Target, K structural protein: MSTDISVRSSSYQVEDRSWLVGTHGTDVTPSVTLDISKFTQNTHYPNGFIKSGTALGKVTATGLFGPYDNAASDGRETCVGLLFSSVRAIDTSTGSALTKVGGARFIHGAVNTANLPATVDANGKADLPLIVWL

Starting nanobody (VHH): QVQLQESGGGLVQPGGSLRLSCAASGSDFSLNAMGWYRQTPGNQRELVATIHDEGKEYYADSLKGRFTISRENAENTVYLQMNSLKPEDTAIYYCKYLEFDYYDPIGSYWGQGTQVTVSS

Predicted structure:
């Protein structure tokens, strides 16, 4: 009869943490709550996931986290970490963006900059003095 | 609440020098970084230099050699020595305080800015 029952089992993104050099700093990764409305689907989660290594900023008024953006004025102009593990940003039942998603921040250690999902500018790197940018 | 007070800006001729200072006051300062950024109208803030409380310094590449950042930890004060000033250095200079809870970078504070004007 039907042969298609296994098609949906591969919906999860494989984690690509190639930006991380070694294991230093991986045992202390503070929790965050991401405000998905601050992210843009085509830029930050085109396949439904926000990639690990995405630079984060904190919205001062809410304490929620969005993408680091040097041009922002809501607190996200300060880089406060890299997303440690990729997170799903889309509700799989509706296809719509989620509103808030839990995650973790990488704040201390070594990073292979060539493997980051997006370039972190000089201002963002200066905000994270406990990261060695290789 | 951290409060930042910048001083030392002003008008100077090309080739001159200025020394900016920024004093932080308020809550606990056990681990922090401080720095200077500058902004001209219509542009984003530009990194000038930062210094961590253990003394590690970072500079914008284009300013290396002319500007020197230093800090006095006993008074939570950061200094920017600006030498060989050019008209292009004209900007509002902002002090930034990066706040940490241990290793956790939890946010930042900005000063009100001090005007530096370099003109003949």
């Amino acid at each position: 009869m039907s042969t298609d029952i296994s098609v949906r089992s591969s919906s999860y993104q494989v984690e690509d943490r190639s930006w991380l050099v070694g294991t230093h700093g991986t045992d202390v990764t503070p929790s965050v709550t991401l405000d998905i409305s601050k992210f843009t689907q085509n830029t930050h989660y085109p396949n439904g996931f926000i990639k690990s290594g995405t630079a984060l900023g904190k919205v001062t008024a809410t304490g929620l986290f969005g993408p680091y953006d040097n041009a922002a004025s809501d607190g996200r102009e300060t880089c406060v970490g890299l997303l440690f593990s990729s997170v799903r940003a889309i509700d799989t039942s509706t296809g719509s963006a989620l509103t808030k998603v839990g995650g973790a921040r990488f704040i201390h250690g070594a990073v292979n900059t060539a493997n980051l999902p997006a370039t972190v500018d000089a201002n963002g790197k200066a905000d994270l003095p406990l990261i060695v940018w290789l | 609440q951290v409060q930042l007070q910048e001083s030392g800006g002003g008008l100077v001729q090309p080739g001159g020098s200025l020394r900016l200072s920024c004093a932080a006051s308020g809550s606990d300062f056990s681990l922090n970084a401080m720095g200077w950024y500058r902004q001209t109208p219509g542009n984003q803030r530009e990194l000038v230099a930062t210094i961590h409380d253990e003394g590690k310094e970072y500079y914008a590449d284009s300013l290396k050699g002319r500007f020197t950042i230093s800090r006095e930890n006993a008074e939570n004060t950061v200094y920017l020595q600006m030498n060989s000033l050019k008209p292009e250095d004209t900007a509002i200079y902002y002090c930034k305080y990066l706040e940490f809870d241990y290793y956790d970078p939890i946010g930042s504070y900005w000063g009100q800015g001090t005007q530096v004007t370099v003109s003949s």

The site is a short target helix, including Asn123, Ala126 and Asp127, together with nearby loops carrying Asn70, Thr78, Pro129 and Leu130 and the strand residues Val80 and Arg105. The nanobody's framework meets Asn70 and the helix, CDR2 touches Pro129, and CDR3 covers Thr78, Asp127 and the surface toward Arg105. Numbering is sequential along each chain and follows no antibody scheme. Every structure and every effect on binding here is a computational prediction, not a measurement. Each variant is compared with the baseline, the best design up to that point.

## Variant 1: Ser108Thr

In the Ser108Thr variant, predicted recognition of the target is poorer than in the baseline. Ser108, in CDR3, hydrogen-bonds to target Thr78 and rests against it. Threonine keeps a hydroxyl but only grazes Thr78, and binder Ile106 loses its backbone hydrogen bond to target Lys58. The added methyl branch may be awkward to fit.

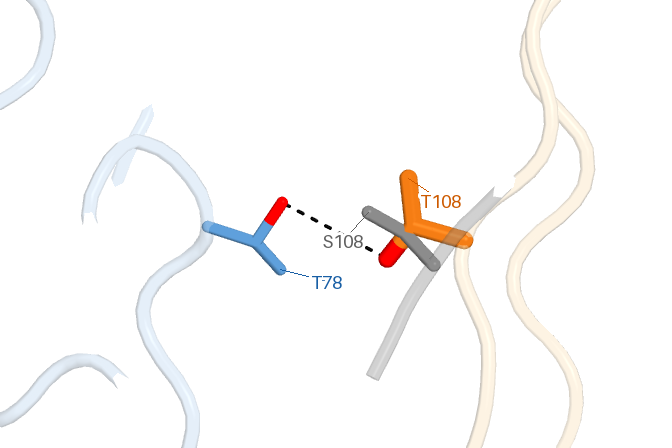
Ser108Thr beside target Thr78, with the old side chain in gray, the new one in orange and the target in blue. These views use one predicted model apiece and draw its polar contacts as dashes; the text counts only contacts that most of the models share.

## Variant 2: Lys96Thr

In silico, the Lys96Thr variant's affinity falls far below the baseline's. Lys96, in CDR3, forms a salt bridge with target Asp127 and both packs against and hydrogen-bonds to target Thr78. Threonine is uncharged and much shorter, so it probably cannot span those partners. The variant has no reliable bound structure in which to check.

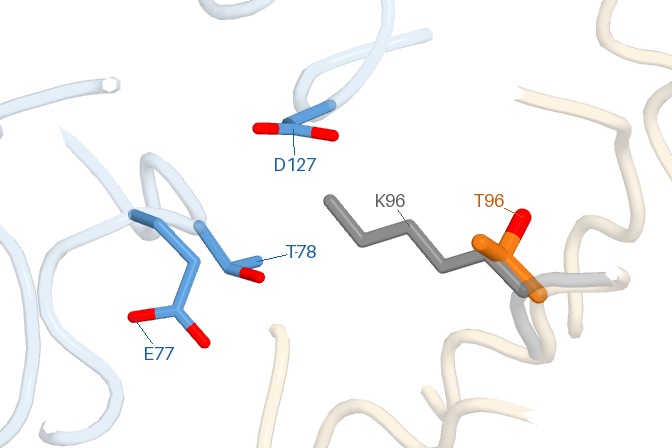
Lys96Thr laid onto the baseline's pose, near target Glu77, Thr78 and Asp127.

## Variant 3: Leu98Pro

Between the baseline and Leu98Pro, the better predicted binder is the baseline, by a wide margin. CDR3's Leu98 lies against target Asp127, whereas the proline variant cannot be placed with confidence. Proline removes a backbone NH and restricts the chain, so it may distort CDR3 as well as give up the leucine's packing.

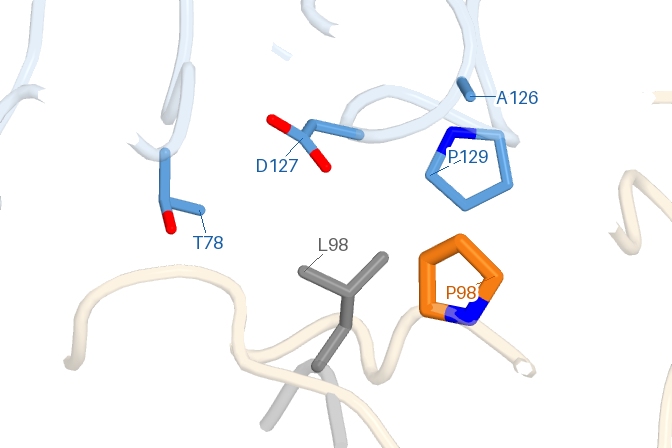
Leu98Pro with target Thr78, Ala126, Asp127 and Pro129.

## Variant 4: Leu98Lys

With Leu98Lys, the nanobody is predicted to bind much less tightly. A lysine near target Asp127 could in principle form a salt bridge, yet no dependable binding mode emerges. Binder Lys96 already pairs with that aspartate, so a second positive charge may bring repulsion and a desolvation cost where leucine simply packs.

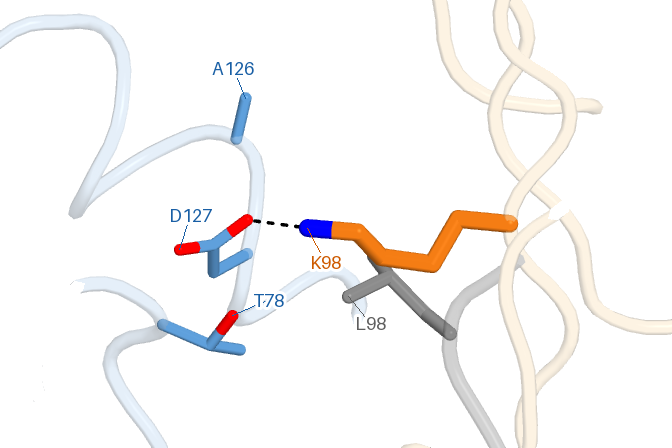
Leu98Lys with target Thr78, Ala126 and Asp127.

## Variant 5: Glu57Ile

Glu57Ile is predicted to be roughly affinity-preserving. Neither residue at this CDR2 position keeps a steady contact with the target, which probably explains why such different chemistry is tolerated. Binder Asp104 loses its contact with target Pro30 at no evident cost. The edit is not carried forward.

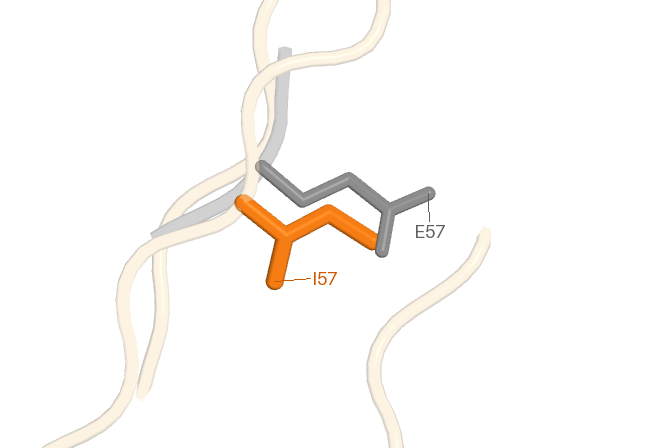
Glu57Ile, with no target residue close enough to draw.

## Variant 6: Ser108Tyr

For Ser108Tyr, modelled recognition of the target is far poorer than for the baseline. The small serine that bonds to target Thr78 gives way to a large aromatic ring, and the bound arrangement becomes uncertain. Taken with the threonine result, this suggests that position 108 has little spare room.

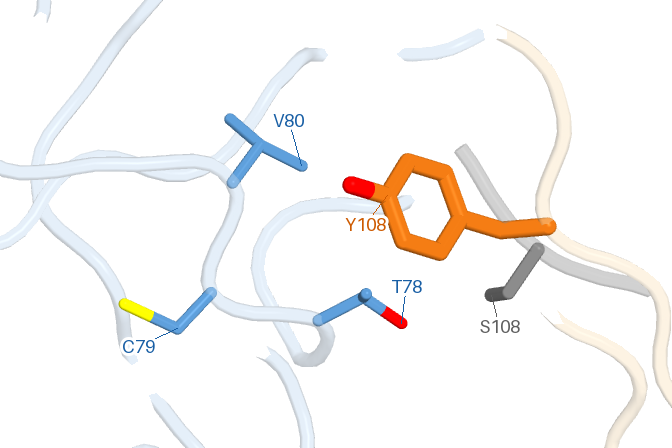
Ser108Tyr with target Thr78, Cys79 and Val80.

## Variant 7: Ser108Ala

The computed affinity of Ser108Ala improves over the baseline's. Alanine cannot make serine's hydrogen bond to target Thr78 but still packs there, while binder Asp104 moves off target Pro30. Across the three replacements, small size seems to matter more than a hydroxyl. A polar group must shed water to enter an interface, and its hydrogen bond does not always repay that cost. Ser108Ala joins the baseline.

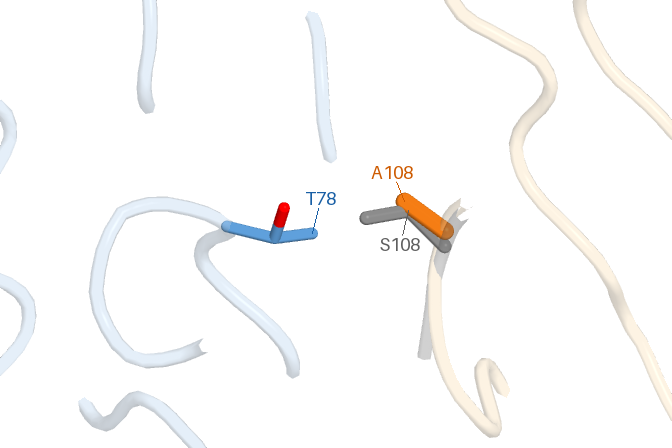
Ser108Ala beside target Thr78.

## Variant 8: Tyr103Gly

Of the baseline and Tyr103Gly, neither is clearly the better predicted binder. Tyr103, in CDR3, lies on target Val28, Ile107 and Leu130, while glycine only brushes the last two. The ring may contribute less than its hydrophobic contacts suggest. The baseline keeps tyrosine.

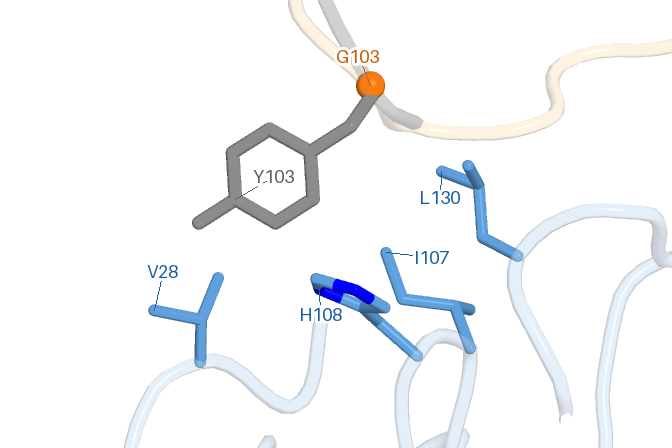
Tyr103Gly with target Val28, Ile107, His108 and Leu130.

## Variant 9: His52Tyr/Phe100Tyr

With His52Tyr/Phe100Tyr, the nanobody is expected to bind more tightly. His52 in CDR2 and Phe100 in CDR3 both pack against target Pro129. The tyrosines keep that packing and add hydrogen bonds to the target backbone, Tyr52 at Ala126 and Tyr100 at Asp127. Aromatic rings sit well on proline, and the end of a helix often offers free backbone carbonyls to a hydroxyl.

Elsewhere, binder Arg45 gains a hydrogen bond to the backbone of target Ala72, and binder Leu98 and Tyr103 reach target Thr78 and His108, respectively. Binder Pro105 loses its contacts with target Arg105 and Ile107, and binder Ile106 its bond to target Lys58. This comparison cannot divide the credit between the edits, and both are carried forward.

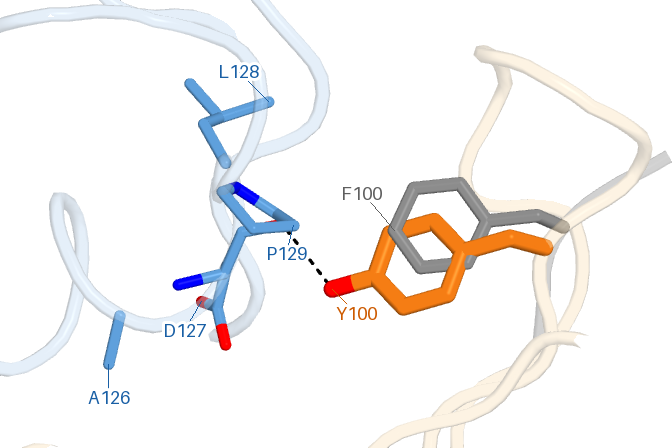
Phe100Tyr with target Ala126, Asp127, Leu128 and Pro129.

## Variant 10: Tyr52Arg

Tyr52Arg is predicted to be affinity-lowering. Arginine still lies against target Pro129 but does not reproduce the hydrogen bond to the Ala126 backbone, and binder Leu98 loses touch with target Thr78. Arginine has donors to spare, so the difficulty is probably in positioning them.

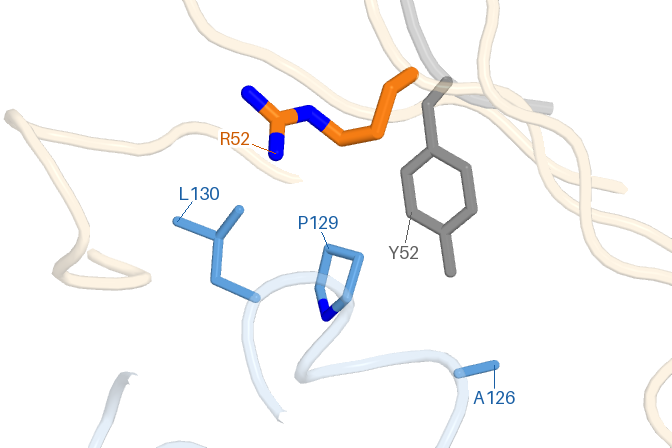
Tyr52Arg with target Ala126, Pro129 and Leu130.

## Variant 11: Tyr52Ile

In the Tyr52Ile variant, predicted recognition is much poorer than in the baseline. Isoleucine preserves the contact with target Pro129, but its side chain cannot hydrogen-bond to Ala126. Binder Arg45 and Leu98 also let go of target Ala72 and Thr78, respectively, although binder Pro105 regains target Ile107. Hydrophobic contact alone seems insufficient at position 52.

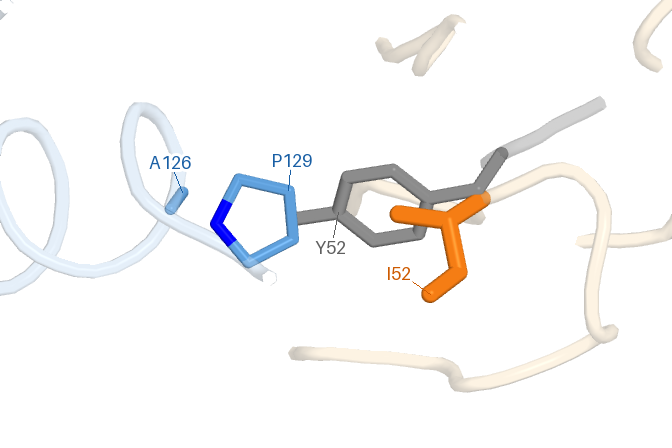
Tyr52Ile with target Ala126 and Pro129.

## Variant 12: Leu98Trp

In silico, the affinity of Leu98Trp declines relative to the baseline. Leucine touches target Thr78 and Asp127; tryptophan keeps only Asp127, adding a hydrogen bond to it. Binder Pro105 and Ile106 recover contacts with target Ile107 and Lys58, but in the framework Arg45 loses its bond to target Ala72 and Leu47 its packing on target Ala122 and Asn123. The bulky indole may shift the nanobody, gaining a local bond at the framework's expense.

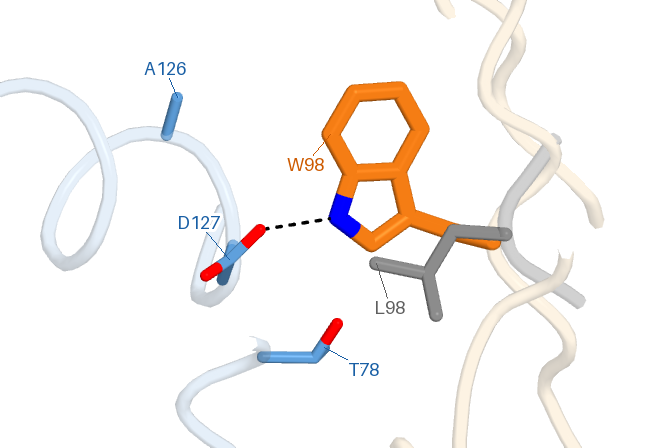
Leu98Trp with target Thr78, Ala126 and Asp127.

## Variant 13: Lys96His

Comparing Lys96His with the baseline, the prediction strongly favors the baseline. Lysine links target Thr78 and Asp127, whereas histidine yields no trustworthy complex. Like threonine, histidine has less reach, and it is mostly uncharged at neutral pH. Both results suggest a need for a long, positive side chain here.

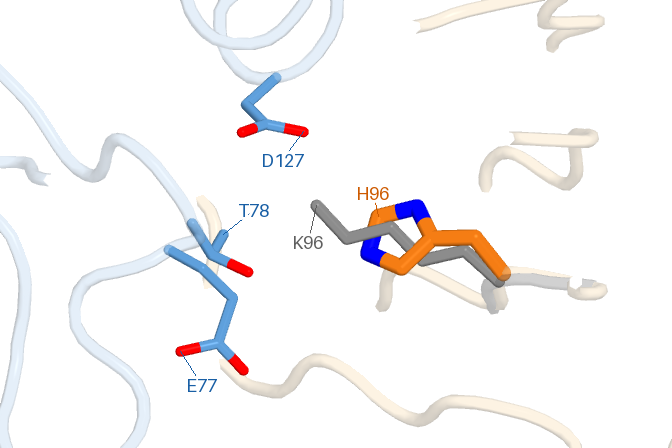
Lys96His laid onto the baseline's pose, near target Glu77, Thr78 and Asp127.

## Variant 14: Tyr52Lys

With Tyr52Lys, modelled binding is far weaker. Lysine stays on target Pro129 without bonding to the Ala126 backbone. Binder Leu98 again loses target Thr78, while binder Asp104 picks up target Ile107. A flexible chain seems a poor substitute for a ring that holds its donor in place, though the contacts do not explain why lysine fares worse than arginine.

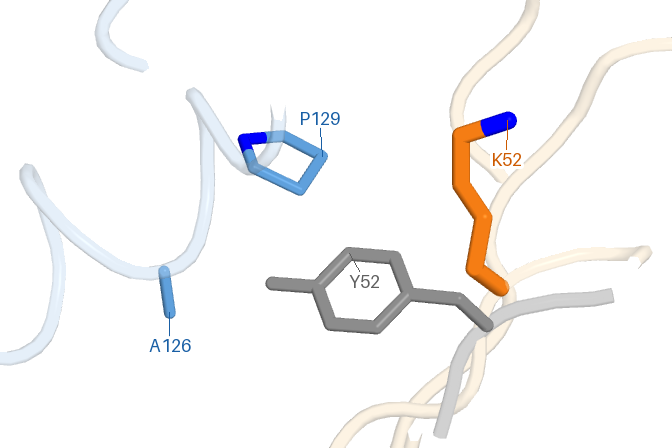
Tyr52Lys with target Ala126 and Pro129.

## Variant 15: Tyr103Met

Tyr103Met comes out as about neutral for predicted affinity. Methionine retains tyrosine's contacts with target His108 and Leu130 and trades Ile107 for Val28. This largely hydrophobic patch appears to have no special need for an aromatic ring. The edit is not kept.

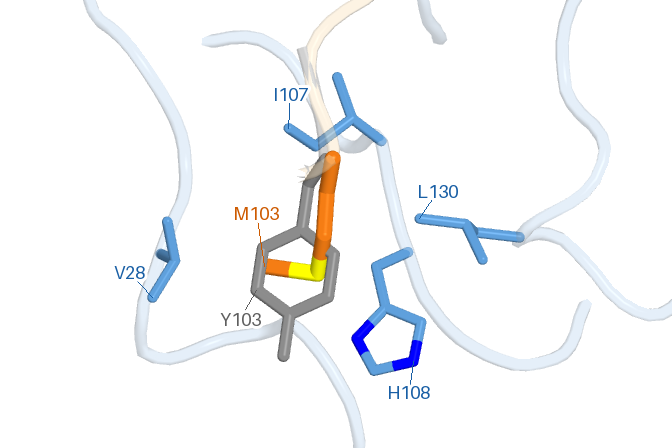
Tyr103Met with target Val28, Ile107, His108 and Leu130.

## Variant 16: Tyr52Phe

For Tyr52Phe, computed recognition of the target is far poorer than for the baseline. The ring still rests on target Pro129, but the hydrogen bond to the Ala126 backbone disappears, as does the contact between binder Tyr37 and target Asn123. Because only the hydroxyl is removed, this is the cleanest evidence that its bond matters. Arginine, isoleucine and lysine lose the same bond.

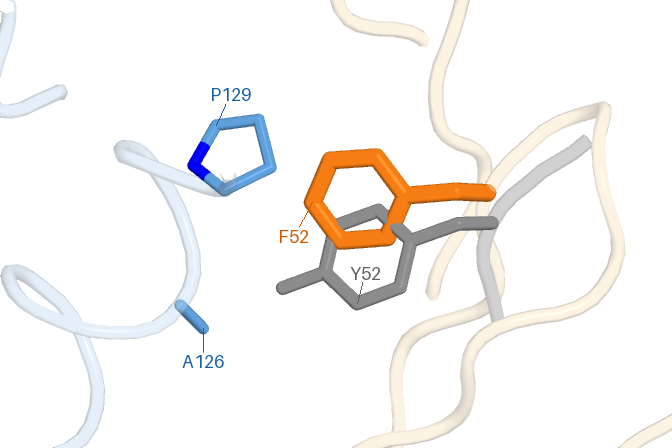
Tyr52Phe with target Ala126 and Pro129.

## Variant 17: Tyr58Phe

In silico, the affinity of Tyr58Phe is about on par with the baseline's. Either ring at this CDR2 position packs against target Ala126, and binder Arg45 loses its bond to target Ala72 without a clear penalty. Unlike Tyr52, binder Tyr58 makes no hydrogen bond to the target, which is probably why its hydroxyl is dispensable. The baseline is unchanged.

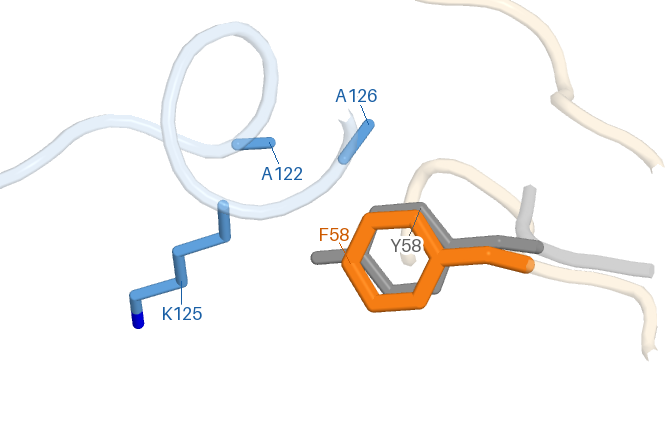
Tyr58Phe with target Ala122, Lys125 and Ala126.

## Variant 18: Tyr103Gly

Between the current baseline and its Tyr103Gly variant, the better predicted binder is the variant, so the edit is kept. Tyrosine packs against target Ile107, His108 and Leu130, whereas glycine only skims Ile107 and Leu130. Meanwhile, binder Tyr100 gains packing on target Asp127, and binder Pro105 on target Leu128.

The same edit makes little difference in variant 8, which lacks His52Tyr/Phe100Tyr. Glycine's flexibility may let CDR3 settle closer once those tyrosines anchor the binder, so a neutral edit can be worth retesting after its neighbors change.

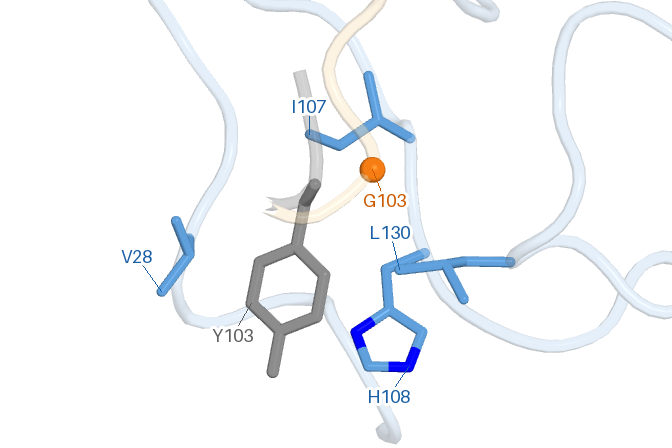
Tyr103Gly with target Val28, Ile107, His108 and Leu130.

## What this target wants

The best design is His52Tyr/Phe100Tyr/Tyr103Gly/Ser108Ala, predicted to bind far better than the starting nanobody, with a confidently modelled interface.

Final sequence: QVQLQESGGGLVQPGGSLRLSCAASGSDFSLNAMGWYRQTPGNQRELVATIYDEGKEYYADSLKGRFTISRENAENTVYLQMNSLKPEDTAIYYCKYLEYDYGDPIGAYWGQGTQVTVSS

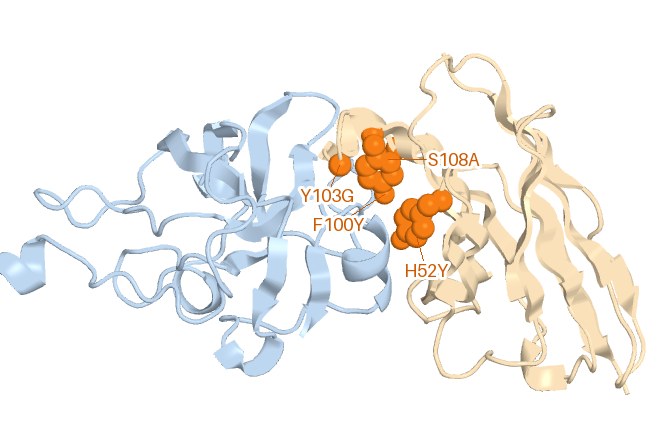
The whole final complex, with the target in pale blue, the binder in pale orange and the side chains that differ from the start as orange spheres.

The predictions favor a binder centered on target Thr78 and the stretch from Ala126 to Pro129. Binder Lys96 supplies the reach and charge for target Asp127, with a medium-sized hydrophobic Leu98 beside it. Tyrosines at binder positions 52 and 100 pack on target Pro129 and hydrogen-bond to the nearby backbone, though only Tyr52 is tested separately. Binder Asp104 pairs with target Arg105, and framework residues Tyr37, Gln44, Arg45 and Leu47 hold the target's helix and Asn70 loop, but no edit probes these directly.

The predictions also favor a small alanine at binder position 108 and, with both tyrosines present, glycine at 103. Positions 57 and 58 each tolerate the one edit tried. What they advise against is shortening or neutralizing Lys96, putting proline, lysine or tryptophan at 98, adding bulk at 108, and giving up the ring-mounted hydroxyl of Tyr52.